# Minibinder mutations against a putative bacterial methyltransferase

The target was a putative methyltransferase from bacteria, possibly a single domain of it.

Target sequence: MGRRLTPKGEGEMKGKGNDGRGDNQDRDLWQTEQGFWDLLNAQYAFRFDCCASEQNKKTQQFSGNFESVHSVNMGWMNPPFSKAMAMFKHFFNVVKSGVAIYRFDNPETKIWQEVIFPNASWVFIPSGRVSYTPFDITIRGGLTRFPSALIGLNVEPPKSIKGFVLTAQRIGDNL

Starting binder sequence: MTVKEYQILIEEALRDLGFTMIDIEKKEKSIKELWISEDGNIIILVVYDFEKGDVWIFTFVRH

Backbone model:
């Protein structure tokens, strides 16, 4: 399956302590990979894991060869980086509704401009990180350099995770 | 208009709208600027690509 994104809160996977208030437990769950998944799955009830193996699947139904899949309702996709362009093209071709996750590092690149932005219903950047810039891979507090982005198709944006809705405009030689 | 001319106009427009530049990354063939609104609810990333002649504006609106 290759290397792929590990979903985290802004900057890192940390065992942040509970602050003792019930309404903040969702923030603590968001800080772990499993907690982040649980928050999303509570809203979307994903039925199919597009890019998985028996060992790492997030749903009962899954594929280790997504390009051979013909139709998906409420799919989840965390694609391997080496195949992300092809996986997103297929996602938008065969998934009727669902959410994907991808690194938000250089949104001016072809995968973002030619595949993701033209086809996604929304792009969402979970908050907790002040900088959304790809200028620097420096560690904020000694942690990750790039936020995760959630990419939605025919579903509502996340309700239980705070963040920013992202839009893009191009001005240049094709204007 | 050239990418440089767009840069001048965009920076002026963002200042006129009350945005503040909070970061800039200058490379040989590109510039990336990060701007924030007065209330902090809008963050704008502008990418000036001098090699390809493109300008990209990415707007992050707090949700």
């Amino acid at each position: 399956m290759g290397r792929r994104l590990t979903p985290k809160g802004e900057g890192e996977m940390k065992g942040k302590g509970n602050d003792g208030r019930g309404d903040n437990q969702d923030r603590d769950l968001w800080q772990t990979e499993q907690g982040f998944w649980d928050l999303l799955n509570a809203q979307y009830a994903f039925r199919f894991d597009c890019c998985a193996s028996e060992q790492n699947k997030k749903t009962q139904q899954f594929s280790g060869n997504f390009e051979s899949v013909h139709s998906v309702n409420m799919g989840w996709m965390n694609p391997p980086f080496s195949k992300a362009m092809a996986m997103f093209k297929h996602f938008f071709n065969v998934v009727k509704s669902g959410v994907a996750i991808y690194r938000f590092d250089n949104p001016e690149t072809k995968i973002w401009q030619e595949v993701i932005f033209p086809n996604a219903s929304w792009v969402f950047i979970p908050s907790g990180r002040v900088s959304y810039t790809p200028f620097d891979i420096t560690i904020r507090g000694g942690l990750t350099r790039f936020p995760s982005a959630l990419i939605g198709l025919n579903v509502e944006p996340p309700k239980s995770i705070k963040g920013f809705v992202l839009t893009a405009q191009r001005i240049g030689d094709n204007l | 208009m050239t990418v440089k001319e767009y840069q001048i106009l965009i920076e002026e427009a963002l200042r006129d709208l009350g945005f503040t530049m909070i970061d800039i990354e200058k490379k040989e063939k590109s510039i990336k600027e990060l701007w924030i609104s007065e209330d902090g609810n809008i963050i704008i990333l502008v990418v000036y690509d001098f090699e390809k002649g493109d300008v990209w504006i990415f707007t992050f609106v707090r949700h």

Nothing here was measured; all structures and binding outcomes were predicted by computation.

1. In the mutant with phenylalanine in place of Val47 and isoleucine in place of Thr59, predicted recognition of the target was poorer than in the starting binder, the initial reference. Position 47 still lay against target Glu108, and position 59 kept its backbone hydrogen bond to target Thr167. Binder Phe58 lost contact with Glu108, possibly crowded by the new ring, though neither mutation was tested alone.

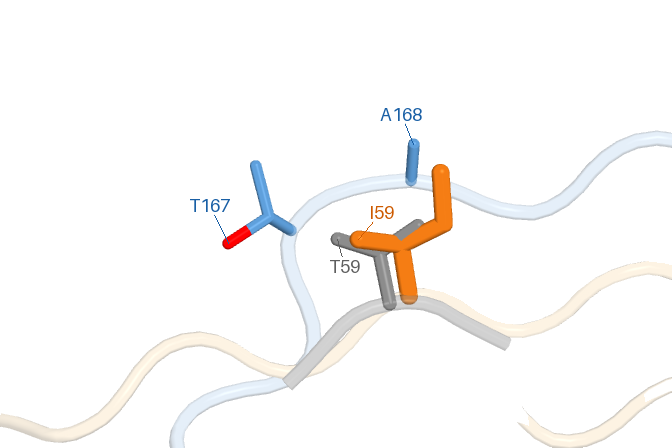
Isoleucine in place of Thr59 near target Thr167 and Ala168, with the old side chain gray, the new one orange and target residues blue. In every panel, a dashed line is a polar contact in that particular model; the text follows the consensus of the predictions, so the two can differ.

2. With proline in place of Asp23 and valine in place of Asn41, the binder's modelled hold was about the same. Position 23, in the first strand, had no lasting target contact either way, and loop position 41 still only grazed target Phe164. The binder shifted, reaching target Phe146 but giving up its salt bridge to target Arg170.

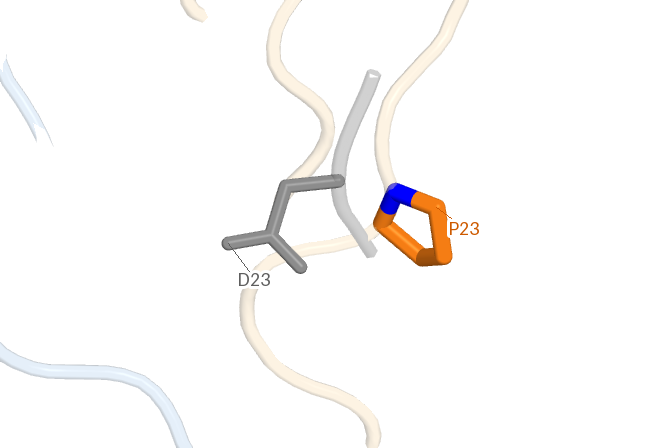
Proline in place of Asp23, with the old binder overlaid on the new pose and no target residue near enough to draw.

3. With leucine in place of Phe58 and valine in place of Phe60, the predicted hold loosened greatly. Both rings had projected from the binder's fourth strand: Phe58 onto target Pro107, Glu108, Phe117, Leu166 and Ala168, and Phe60 onto target Phe104, Ile125, Phe164 and Leu166. The mutant could not be placed reliably, perhaps because smaller side chains left this largely hydrophobic surface underfilled.

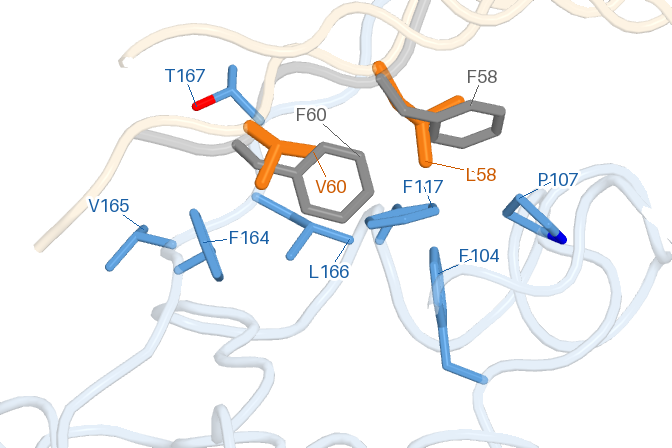
Leucine and valine in place of Phe58 and Phe60, among target Phe104, Pro107, Phe117, Phe164 and Leu166.

4. With histidine in place of Phe58, computed affinity went down. No dependable binding pose emerged. Histidine is aromatic but smaller and more polar than phenylalanine, and probably suited target Pro107, Phe117 and Leu166 less well.

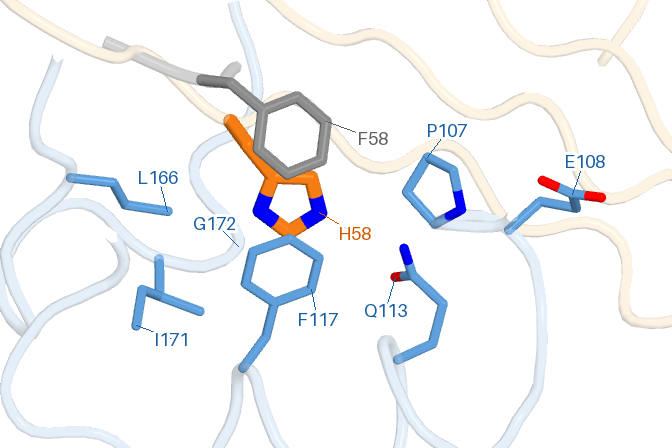
Histidine in place of Phe58, with target Pro107, Glu108, Phe117 and Leu166.

5. In the mutant with asparagine in place of Phe60 and lysine in place of Arg62, predicted recognition was far poorer than in the reference. Both original residues had rested on target Phe164, and the mutant's placement was uncertain. A polar amide at the hydrophobic site of Phe60 was a plausible cause, but this pair could not separate the effects.

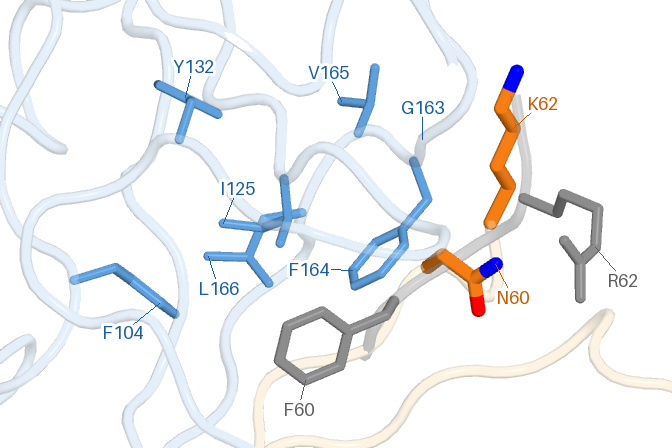
Asparagine and lysine in place of Phe60 and Arg62, with target Phe104, Ile125, Phe164 and Leu166.

6. With only lysine in place of Arg62, the binder's modelled hold was weaker. Lysine still met target Phe164, while binder Leu45 gained target Pro107 and binder Phe58 lost target Glu108. Since the charge was conserved, arginine's flat guanidinium group may have fitted the Phe164 ring better. The larger loss in mutant 5 suggested that Asn60 had carried its own cost.

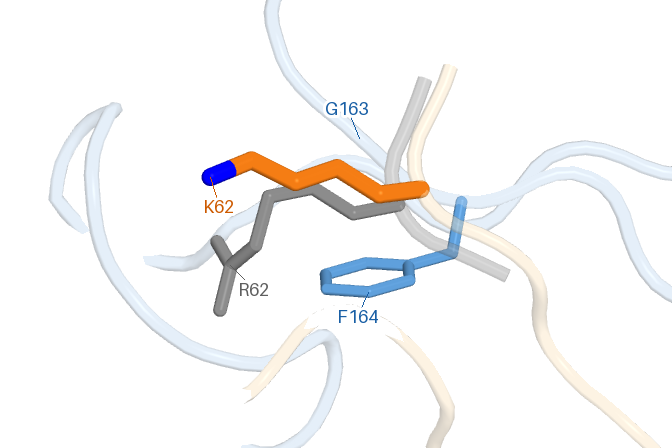
Lysine in place of Arg62, beside target Gly163 and Phe164.

7. With alanine in place of both Glu33 and Phe58, the predicted hold loosened sharply. The mutant had no trustworthy pose. Binder Glu33, in the second strand, had made no persistent target contact, so removal of the ring lying against target Pro107, Phe117 and Leu166 was the likelier explanation.

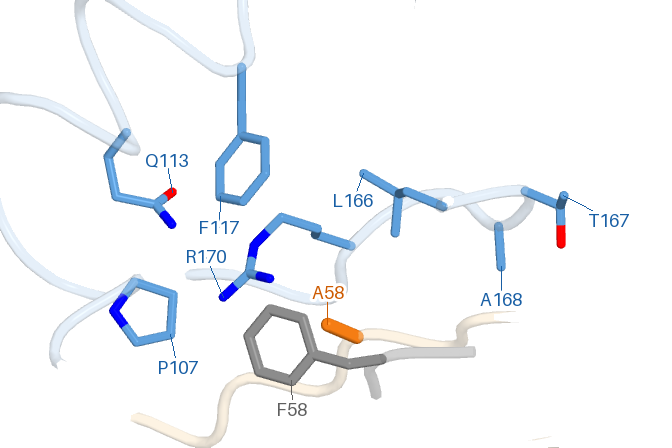
Alanine in place of Phe58, with target Pro107, Phe117, Leu166 and Ala168.

8. With valine in place of Ile43, computed affinity held roughly steady. This third-strand side chain exchanged target Phe164 for target Thr133 and Pro134, apparently an even trade. The mutation was not carried forward.

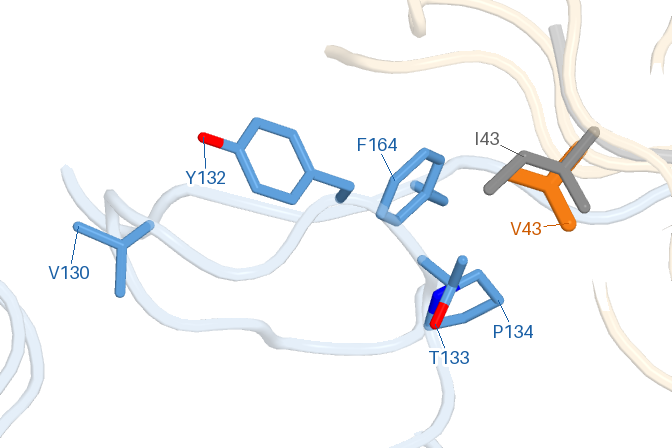
Valine in place of Ile43, near target Thr133, Pro134 and Phe164.

9. In the mutant with lysine in place of Glu25, predicted recognition was about equal to that of the reference. Neither side chain at this first-strand position engaged the target consistently, which probably explained why reversing the charge mattered so little. The reference kept Glu25.

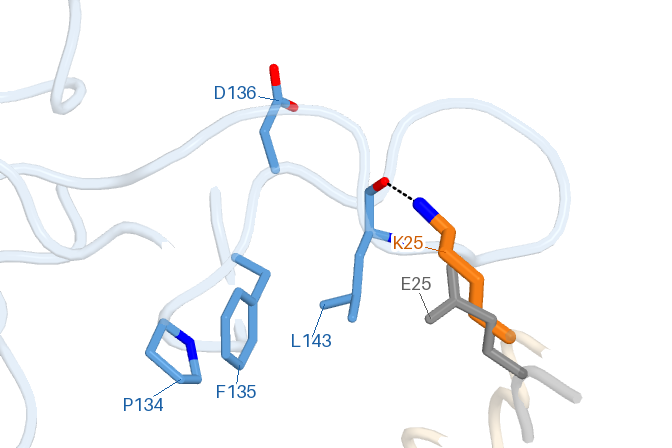
Lysine in place of Glu25, with target Pro134, Phe135, Asp136 and Leu143.

10. With asparagine in place of Val47 and valine in place of Thr59, the binder's modelled hold was weaker. Asn47 hardly reached target Glu108, against which valine had packed. Val59 kept the backbone bond to target Thr167 and added bonding and packing with target Ala168. However, the binder moved, losing the hydrogen bond from its Lys32 to target Asn106 and the salt bridge from its Asp54 to target Arg170. These losses may have outweighed the gains.

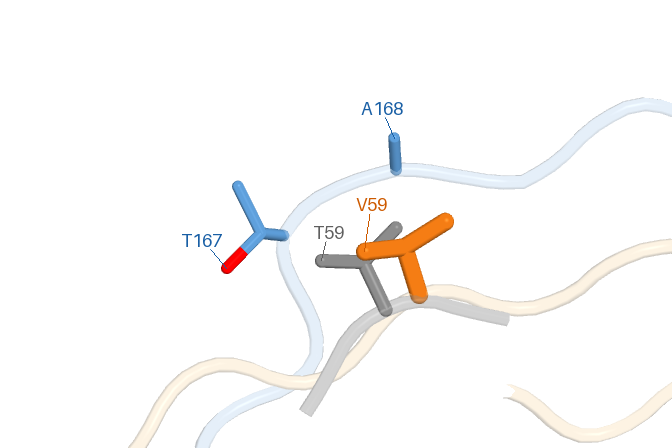
Valine in place of Thr59, beside target Thr167 and Ala168.

11. With proline in place of Met1 and tyrosine in place of Trp56, the predicted hold tightened. Position 1 had no regular target contact before or after. Tyr56, in the fourth strand, met target Glu108, Gln113 and Arg170, just as tryptophan had. A smaller ring bearing a hydroxyl might suit those polar neighbours, but the contacts did not explain the gain. Both mutations entered the new reference.

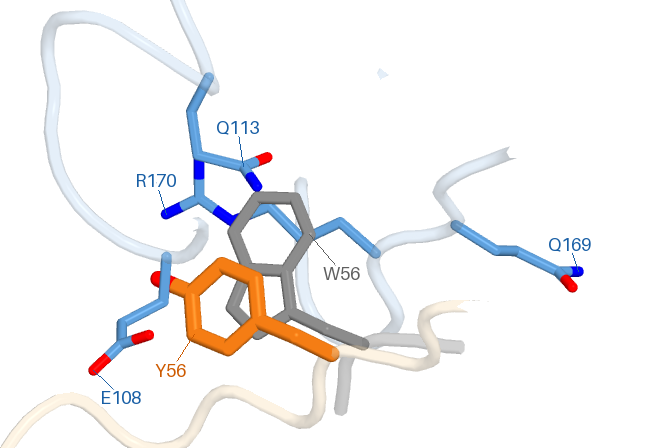
Tyrosine in place of Trp56, among target Glu108, Gln113 and Arg170.

12. With asparagine in place of Asp23 and glutamate in place of Asp54, computed affinity went down. In the current reference, Asp23 touched target Ile139 and hydrogen-bonded to its backbone; in the shifted mutant, Asn23 bonded to the backbone of target Arg145 and touched target Phe146. Asp54 had formed a salt bridge with target Arg170, whereas the longer Glu54 lay near target Asp173, where like charges may have repelled.

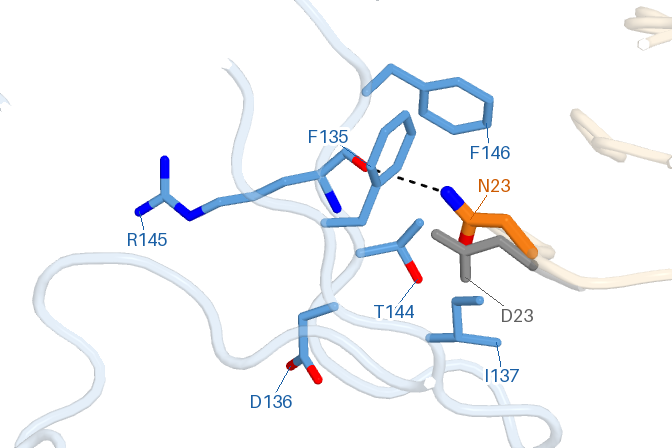
Asparagine in place of Asp23 near target Arg145 and Phe146, with the old binder overlaid on the new pose.

13. In the mutant with tyrosine in place of Val55 and methionine in place of Phe58, predicted recognition was poorer than in the reference. The backbone bond and packing at position 55 moved from target Ile171 to Gly172, suggesting that the strand pairing had slipped. Met58 retained target Pro107, Phe117 and Leu166, but traded Glu108 and Ala168 for Gln169. Either the slip or the missing ring could have been responsible.

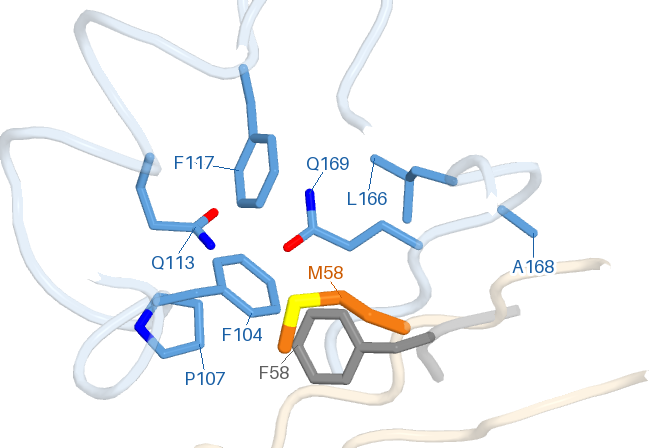
Methionine in place of Phe58, with target Pro107, Phe117, Leu166 and Gln169.

14. With proline in place of Thr59 and methionine in place of Phe60, the binder's modelled hold was much weaker. Pro59 kept a backbone bond to target Thr167 and touched target Ile171. Met60 retained target Phe104, Ile125 and Leu166, gaining Val165 but losing Pro134 and Phe164. The pose changed, separating binder Leu34 from target Phe135. Proline lacks an amide hydrogen and fits strands poorly, so it may have distorted the pairing edge.

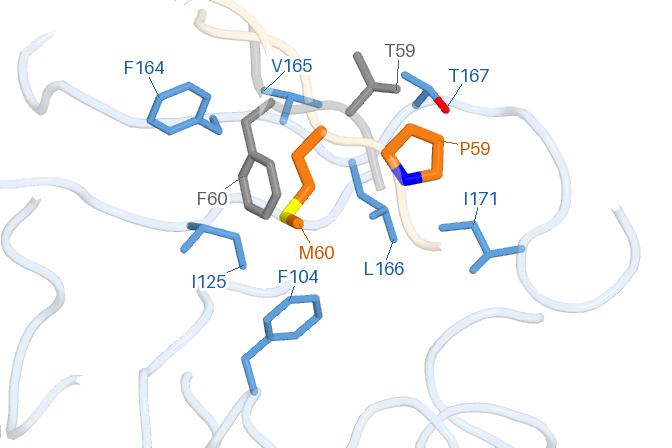
Proline and methionine in place of Thr59 and Phe60, with target Phe104, Ile125, Leu166, Thr167 and Ile171.

15. With tyrosine in place of Asp23 and asparagine in place of Ile57, the predicted hold loosened. Tyr23 lay against target Phe146, giving up the hydrogen bond to target Ile139. The backbone partner of position 57 changed from target Gln169 to Arg170, and binder Tyr6 left target Ile171. Disturbed strand pairing was again a possible cause.

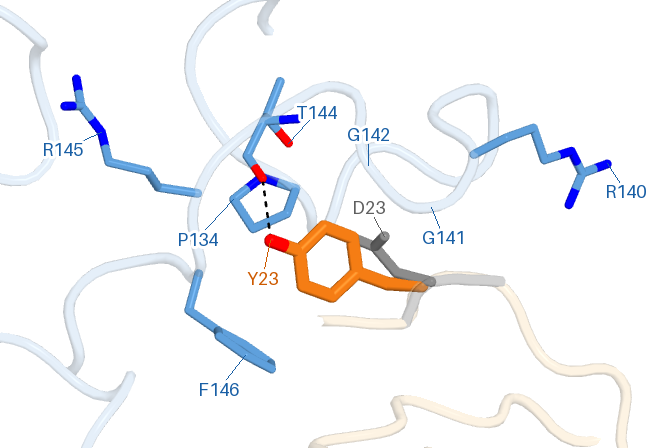
Tyrosine in place of Asp23 near target Arg145 and Phe146, with the old binder superposed on the new pose.

16. With valine in place of Ile22 and aspartate in place of Phe60, computed affinity fell steeply. No reliable pose was found. Binder Ile22 had only brushed target Thr133, so the more probable cause was a negative charge introduced among target Phe104, Ile125, Phe164 and Leu166, where it would be costly to bury.

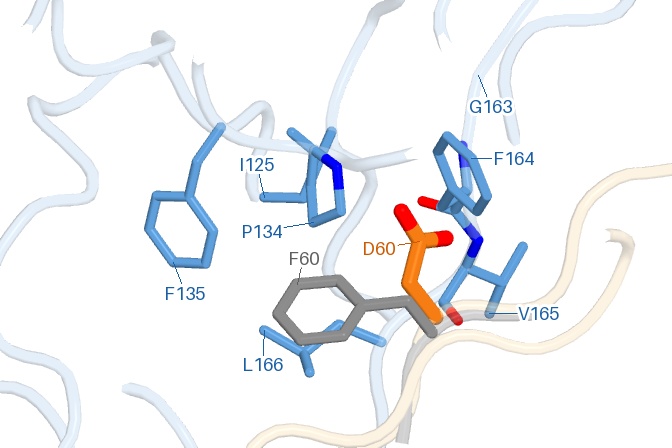
Aspartate in place of Phe60 near target Ile125, Phe164 and Leu166, with the mutant overlaid on the earlier design's pose.

17. In the mutant with isoleucine in place of Val47 and methionine in place of Phe60, predicted recognition improved over the reference. Ile47 stayed against target Glu108, which binder Phe58 no longer touched. Met60 kept target Ile125, Phe164 and Leu166 but lost Phe104 and Pro134. Its flexible, nonpolar chain may have fitted more comfortably, though the contacts did not account for the gain. Both mutations joined the reference, and the result pointed to proline as the likelier problem in mutant 14.

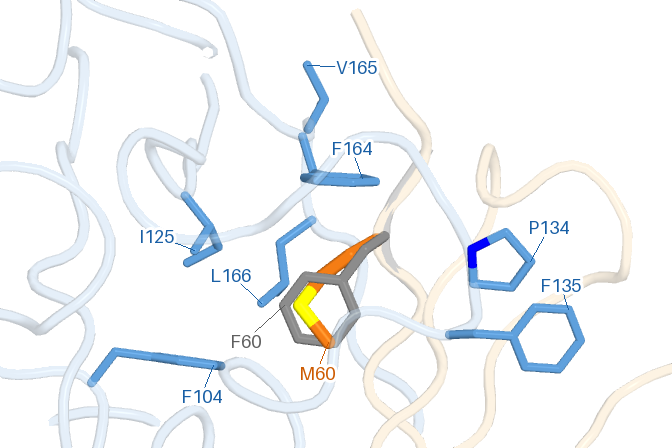
Methionine in place of Phe60, among target Ile125, Phe135, Phe164 and Leu166.

18. With valine in place of Asp54, computed affinity went up. Packing against target Arg170 replaced the salt bridge. Binder Lys52 and Gly53 gained backbone hydrogen bonds to target Asn174, and Val3 in the binder's helix reached target Leu175. Valine favors strand conformations and may have helped extend the pairing enough to outweigh the lost charge interaction. This mutant became the reference.

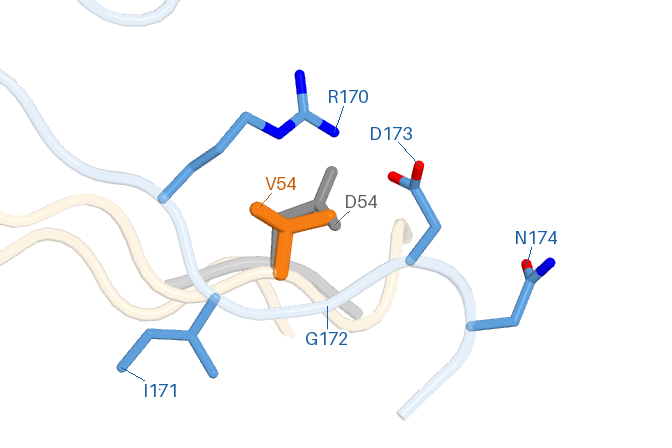
Valine in place of Asp54, beside target Arg170, Asp173 and Asn174.

19. With histidine in place of Ile57 and valine in place of Arg62, the binder's modelled hold was weaker. His57 kept the backbone bond to target Gln169, and Val62 still touched target Phe164. Binder Val55 gained packing with target Ile171, while binder Met60 lost target Phe135. These small changes offered no clear explanation, although replacing Arg62 had also been unfavorable in mutant 6.

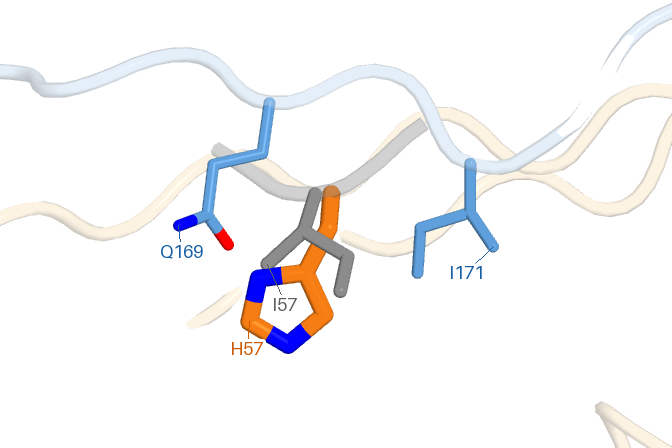
Histidine in place of Ile57, near target Gln169 and Ile171.

The best design overall was mutant 18, predicted to bind far better than the starting binder, with a confidently modelled interface. It carried proline in place of Met1, isoleucine in place of Val47, valine in place of Asp54, tyrosine in place of Trp56 and methionine in place of Phe60.

Final binder sequence: PTVKEYQILIEEALRDLGFTMIDIEKKEKSIKELWISEDGNIIILVIYDFEKGVVYIFTMVRH

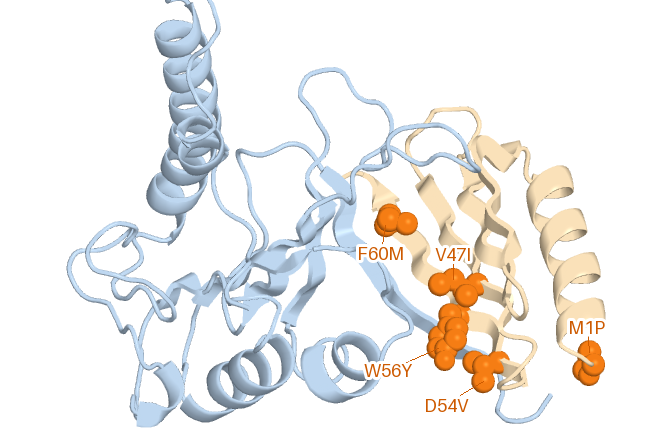
The whole final complex, with the target pale blue, the binder pale orange and side chains that differ from the start as orange spheres.

The predictions favored a binder whose fourth strand and flanking residues paired backbone to backbone along target Gly163 to Leu175, through binder positions 52, 53, 55, 57, 59, 61 and 63. On that strand they favored phenylalanine at 58, against target Pro107, Phe117 and Leu166, and a large nonpolar side chain at 60, methionine or phenylalanine, against target Ile125, Phe164 and Leu166. Arginine was preferred at 62 beside target Phe164, and valine over an acidic residue at 54 beside target Arg170. Near target Glu108, the best design had tyrosine at 56 and isoleucine at 47, although each arrived with a second mutation.

The changes to avoid, as predicted largely from paired mutations, were smaller or polar side chains at binder positions 58 and 60 (methionine at 60 excepted), proline within the pairing strand, replacement of Arg62, and substitutions that moved the strand out of register with the target.